Mutating a minibinder against an HTH marR-type domain-containing protein

The target was an HTH marR-type domain-containing protein.

Target sequence: MSRPDEARVQGWRTLAALQARIEDRIEQALQERHGLSVNEFCALHHLAGPAGRHTRMQQLAGMLVLSQSATTRLVTRLEKRGLITRVLSDEDRRGIYAEATEAGVLLERQAAPTHNAALDAALADAAELPELAPLVRALESLASLKVKV

Starting binder sequence: DPYFEIWYILRAFKRLRRFLARAEGGGGEHDEDEDDDEYADFEDDYEEEAELEDLYNQFLSLYEEAA

Computed backbone of the complex, before any changes:
Amino acid sequence: MSRPDEARVQGWRTLAALQARIEDRIEQALQERHGLSVNEFCALHHLAGPAGRHTRMQQLAGMLVLSQSATTRLVTRLEKRGLITRVLSDEDRRGIYAEATEAGVLLERQAAPTHNAALDAALADAAELPELAPLVRALESLASLKVKV
Amino acid sequence: DPYFEIWYILRAFKRLRRFLARAEGGGGEHDEDEDDDEYADFEDDYEEEAELEDLYNQFLSLYEEAA
């Protein structure tokens, strides 16, 4: 493997470590205050938004970076809690979609500040580590560019 | 919403990492998903992969400036 390939691989490992630190912090906060995993919150966030109408199970699996079977189990757990429902589309008889219920939308709204505070704290903590600080700055810069669009 | 944008970028990069790892025959290690399916094979979608690679290249450019 060439030297540029090695640098690319090392950058991926460092980024994966940062992501794990961030997700662990968010997971702790969401579980403690709302009884939600990170994946459960992320599913509700997407489904509660305007783009969440008619989200197919395959689309949700892709967004969560989970297998289809893991996504089905996740949706089933949320459905049993009354937070999501599965719906057959009138326009696409073969499509099964996930939708947030009113309770699911409400829980997402309550949990979003918890998620945001945990993310801020995790980024601040990571920024104190020399190996992660440039990644944090780059992520914040990239996110800032995307928000303005 | 800047908070969800950072979260979304990290998930996009996770998708790109898994996409590329599958193309190389699974050379990467991941810490575990205890689920039965360990692959995240989202069909080969050249436009999606190219968009994710563009996003990652933008990130790398910013990272080089920050480092």
């Amino acid at each position: 493997m060439s030297r540029p390939d090695e640098a690319r691989v090392q950058g991926w490992r460092t980024l994966a470590a940062l992501q794990a630190r961030i997700e662990d912090r968010i997971e702790q906060a969401l579980q403690e205050r709302h009884g939600l995993s990170v994946n459960e919150f992320c599913a509700l966030h997407h489904l509660a938004g305007p783009a969440g109408r008619h989200t197919r199970m395959q689309q949700l699996a892709g967004m969560l970076v989970l297998s289809q079977s893991a996504t089905t189990r996740l949706v089933t757990r949320l459905e049993k809690r009354g937070l999501i429902t599965r719906v057959l589309s009138d326009e696409d008889r073969r499509g099964i979609y996930a939708e947030a219920t009113e309770a699911g939308v409400l829980l997402e709204r309550q949990a979003a500040p918890t998620h945001n505070a945990a993310l801020d704290a995790a980024l601040a903590d990571a920024a104190e580590l020399p190996e992660l600080a440039p990644l944090v700055r780059a992520l914040e810069s990239l996110a800032s560019l995307k928000v303005k669009v | 919403d800047p908070y969800f944008e950072i979260w979304y970028i990290l998930r996009a990069f996770k998708r790109l990492r898994r996409f590329l790892a599958r193309a190389e025959g699974g050379g990467g290690e991941h810490d575990e998903d205890e689920d039965d399916d360990e692959y995240a094979d989202f069909e080969d979608d050249y436009e999606e992969e190219a968009e994710l690679e563009d996003l990652y290249n933008q990130f790398l450019s910013l990272y080089e400036e920050a480092a």

All structures and binding outcomes described here were predicted by computation, and none was measured.

The first mutation, E38G, was predicted to leave binding to the target essentially unchanged. E38, in the long loop between the binder's two helices, had no steady partner, and the glycine only grazed target L66 and S67. The acidic side chain apparently contributed little, and the starting design was kept.

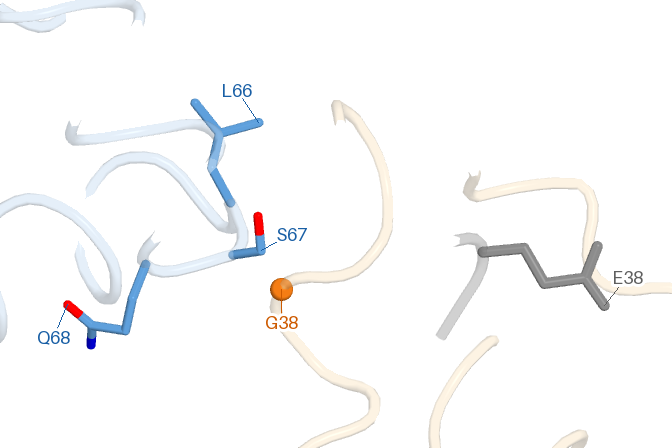
E38G near target L66, S67 and Q68, with the old binder overlaid on the new pose, the old side chain in gray, the new residue in orange and target residues in blue. The close-ups each come from a single predicted structure, whose polar contacts are dashed; the text goes by what most predictions agree on, which may be fewer bonds.

Against the starting design, I9E was predicted to make a far poorer binder. I9, on the first helix, had rested against target L142 and A143, whereas the glutamate variant could not be placed on the target with confidence. The likely cause was the cost of burying a charge against nonpolar side chains, and the mutation was dropped.

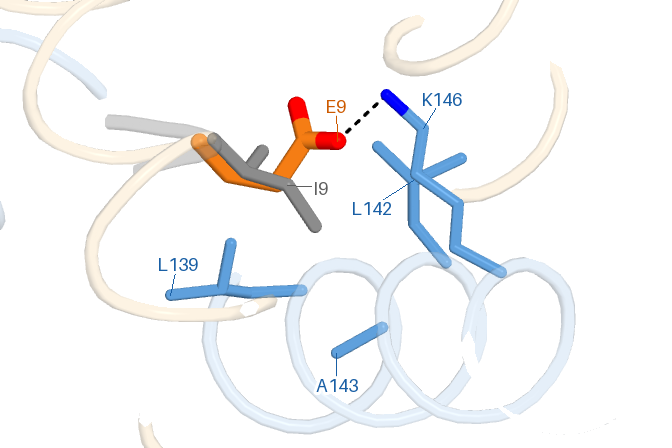
I9E with target L139, L142, A143 and K146.

In the L20M variant, the binder's modelled hold on the target was about the same. L20, farther along the first helix, had leaned on target W12, which methionine only brushed. This contact seemed to tolerate loosening, but with nothing gained, leucine stayed.

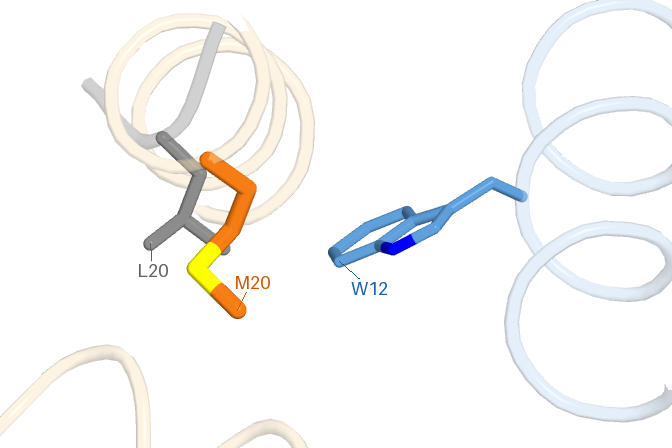
L20M beside target W12.

F59Y left predicted binding much as it was and was not adopted. On the second helix, F59 sat among target L15, L135, A138 and L139, and tyrosine kept all but L135. Elsewhere, binder L55 and Q58 picked up target K146 and L142, respectively, while binder E5 and L10 lost target K146 and I22. Either aromatic ring appeared to suit this hydrophobic patch.

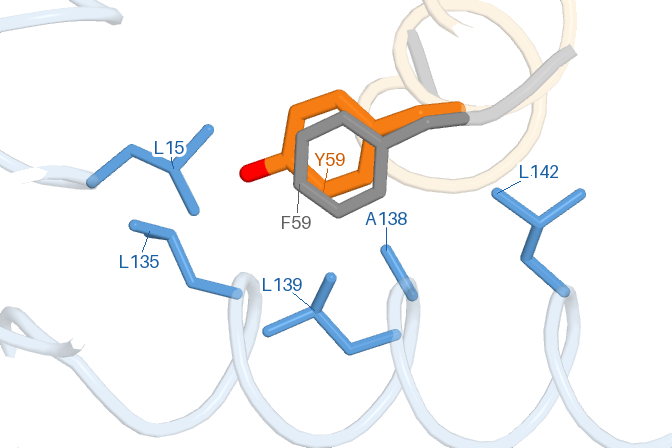
F59Y among target L15, L135, A138, L139 and L142.

Compared with the best design so far, L62M was predicted to give a poorer binder. Both side chains reached from the second helix to target A138, S141 and L142, although binder E5 lost target K146. That loss had also accompanied the harmless F59Y, so the contacts did not explain the result. Branched leucine may have fitted more snugly than flexible methionine, and it was retained.

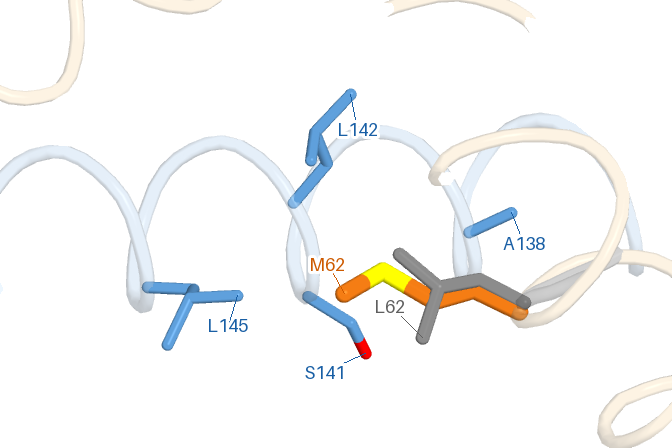
L62M with target A138, S141, L142 and L145.

With Y39K, the computed hold on the target hardly moved. The loop tyrosine had only skimmed target S67, and lysine found no lasting partner, though binder R15 gained a contact with target G62. The ring was probably doing little for binding, and the variant was set aside.

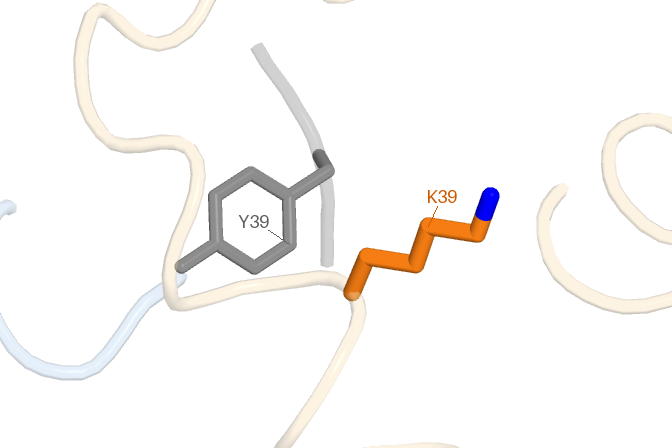
Y39K, with the old binder superposed on the new pose.

Y63F made no real difference to predicted binding. Both rings, near the end of the second helix, lay against target P134 and L135, suggesting that this nonpolar surface needed no hydroxyl. Tyrosine remained in place.

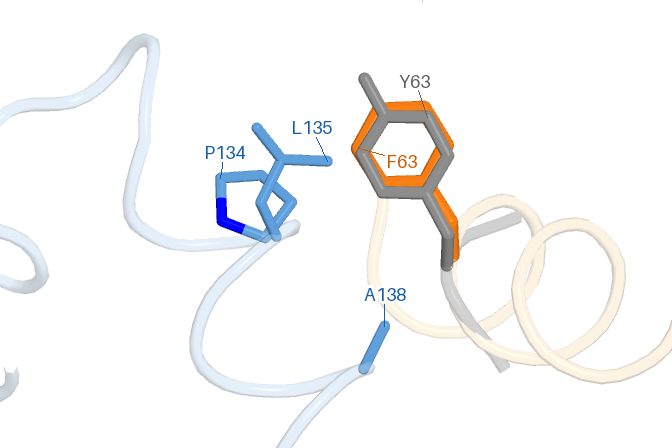
Y63F beside target P134, L135 and A138.

D35E was predicted to yield a binder on a par with the best design so far and was not kept. D35, in the loop, had formed a salt bridge with target R73, while the longer glutamate made no steady contact. An ion pair on a presumably mobile, solvated loop may have been worth little.

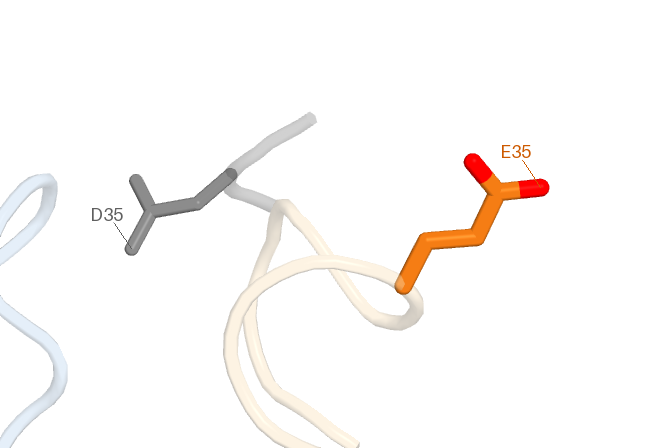
D35E, with the old binder overlaid on the new pose.

In the Y39S variant, the modelled grip was about the same. Serine grazed target S67 as tyrosine had, and binder Y56 gained a contact with target R8. Since aromatic, basic and small polar residues fared alike, this loop position seemed permissive, and it was left as tyrosine.

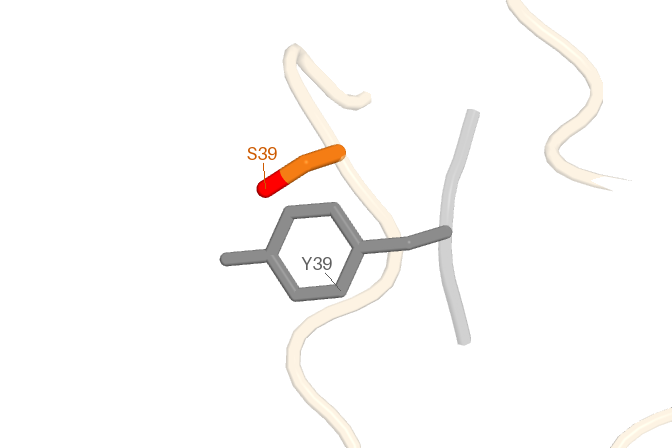
Y39S, with the old binder laid over the new pose.

F42N left computed binding essentially level. This loop residue traded a glancing contact with target L66 for one with target Q58. Binder Y39 settled against target L66 and S67 and hydrogen bonded to the S67 backbone, while binder L10 lost target I22. These shifts either offset one another or mattered little, and the starting sequence remained the best design so far.

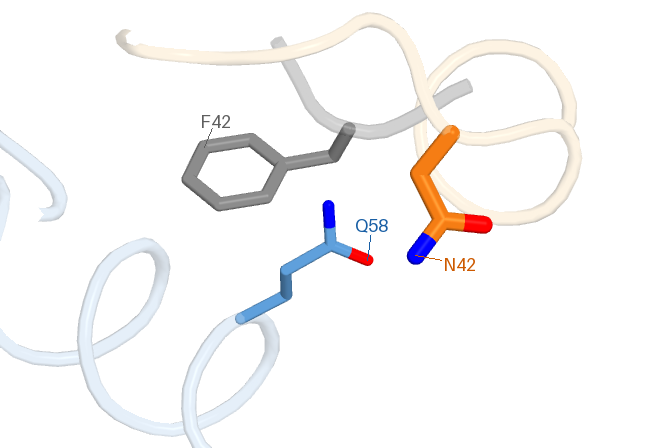
F42N near target Q58, with the old binder superposed on the new pose.

Against that design, R11M was predicted to make a better binder. R11, on the first helix, had formed a salt bridge with target E23 and a hydrogen bond with target N39. Methionine gave up both and lay against target L64. Along the same helix, binder D1 gained a hydrogen bond to target N116, binder F4 also met N116, and binder I6 shifted from target L119 to L123.

Arginine is costly to strip of water, and its polar bonds may not have repaid that cost, whereas methionine could pair easily with a leucine. The adjustments near the binder's N terminus may also have helped. R11M was carried forward.

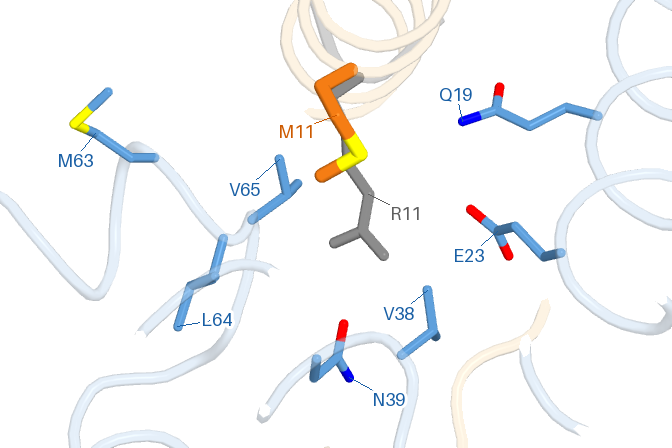
R11M with target Q19, E23, V38, N39, M63, L64 and V65.

With F4M added to R11M, the predicted hold was little changed. F4, early in the first helix, had touched target F41, H45, H115 and N116, and methionine kept only H45. The contacts did not explain why so much could be shed without penalty. Phenylalanine was kept.

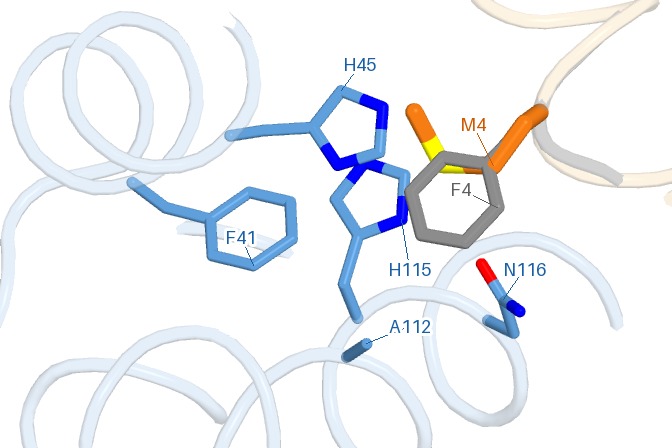
F4M among target F41, H45, A112, H115 and N116.

Y56R strengthened predicted binding to the target. Y56, on the second helix, had rested on target W12 and hydrogen bonded to its backbone. Arginine lost that bond but stayed against the tryptophan, and binder F4, I6 and F13 gained contacts with target A112, L119 and W12, respectively. A cation–π interaction with the indole ring was one plausible reason, and better seating of the first helix another. R11M+Y56R became the best design so far.

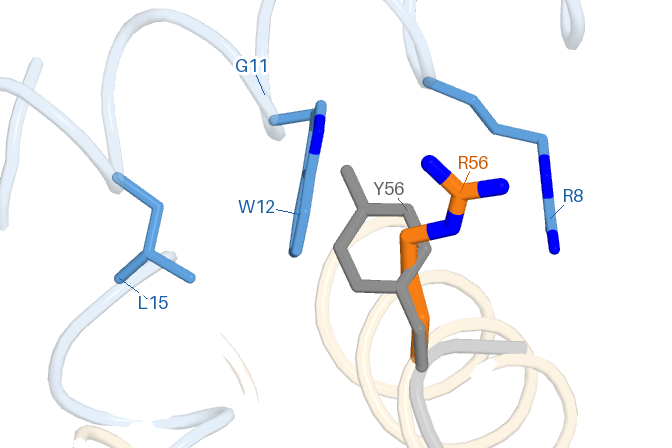
Y56R with target R8, G11, W12 and L15.

Relative to R11M+Y56R, D37H was expected to bind about equally well and was not taken up. The loop aspartate by then only brushed target Q68, and histidine had no consistent partner, so there was seemingly little to lose.

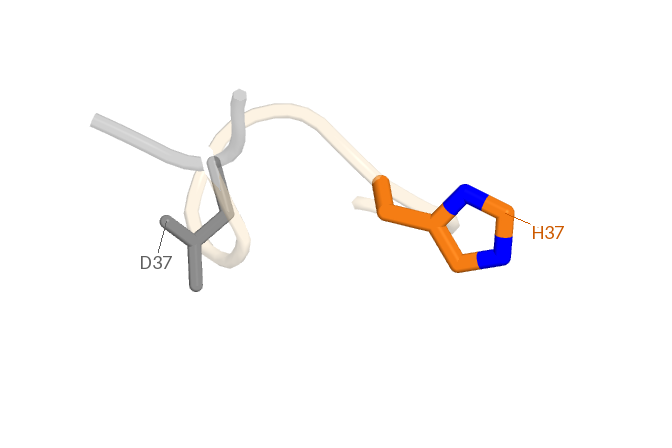
D37H, with the old binder overlaid on the new pose.

In the Y3N variant, the computed hold stayed about the same. Y3, near the start of the first helix, had lain against target N116 and D120. Asparagine still touched N116 and hydrogen bonded to its backbone and to D120, while binder S61 gained a hydrogen bond to target R8. Polar bonds apparently could stand in for the ring on this polar patch, but tyrosine was retained.

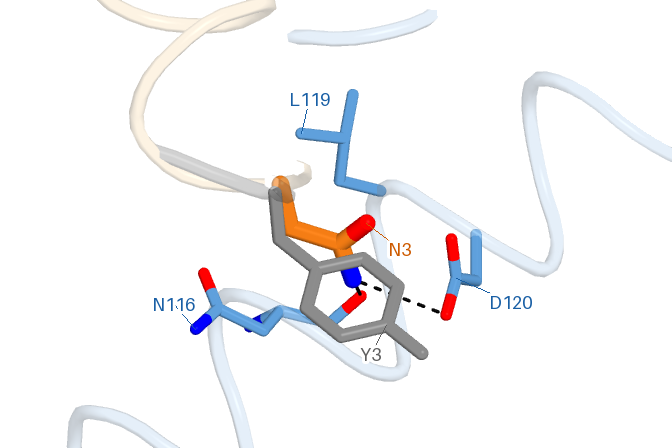
Y3N beside target N116, L119 and D120.

R56I greatly weakened predicted binding and was discarded. Isoleucine still touched target W12 from the second helix, so the contacts alone did not account for the drop. Arginine and tyrosine both have long reach and a flat group that can lie against an indole, and the short, β-branched isoleucine may have been unable to engage the ring in the same way.

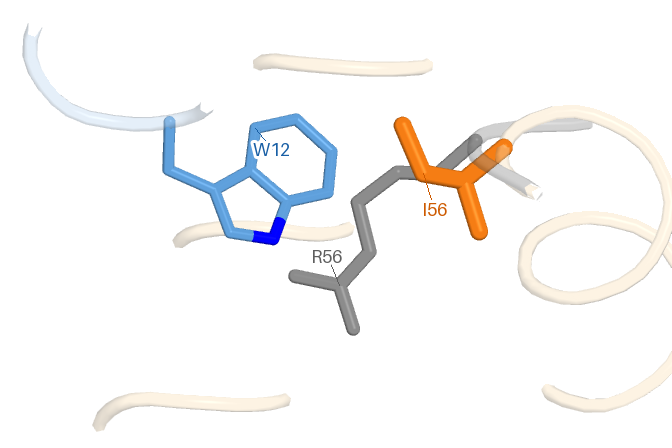
R56I beside target W12.

The best design overall was R11M+Y56R, which had a confidently modelled interface and was predicted to bind far better than the starting design.

Final binder sequence: DPYFEIWYILMAFKRLRRFLARAEGGGGEHDEDEDDDEYADFEDDYEEEAELEDLRNQFLSLYEEAA

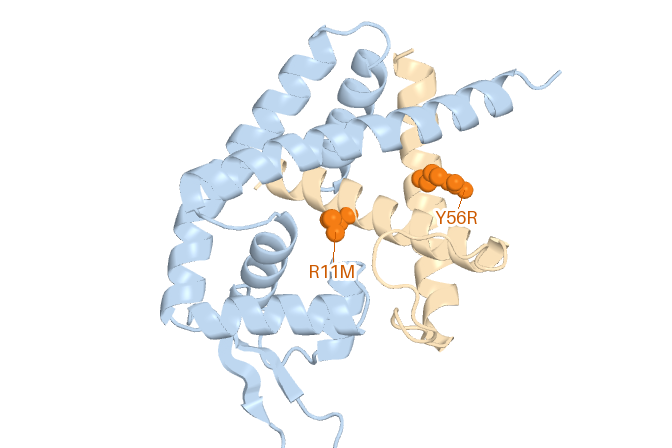
The final complex, with the target in pale blue, the binder in pale orange and the R11M and Y56R side chains as orange spheres.

For this target, the predictions favored a largely hydrophobic interface carried by the binder's two helices. On the first, they favored nonpolar side chains at position 9, against target L142 and A143, and at position 11, where methionine beside target L64 outdid a salt-bridged arginine. On the second, they favored arginine at 56 against target W12 and leucine at 62 against target A138, S141 and L142, and they accepted either phenylalanine or tyrosine at 59 and 63. Binder I6, W7, L10 and F13 also lined the final interface, with salt bridges from binder K14 to target E23 and binder E64 to target R8, but none of these was tested by mutation.

The predictions argued against glutamate at 9, isoleucine at 56 and, less strongly, methionine at 62. Binder positions 3, 4 and 20 tolerated the replacements tried, and none of the mutations in the loop from 35 to 42 appreciably moved predicted binding, even when a salt bridge was lost.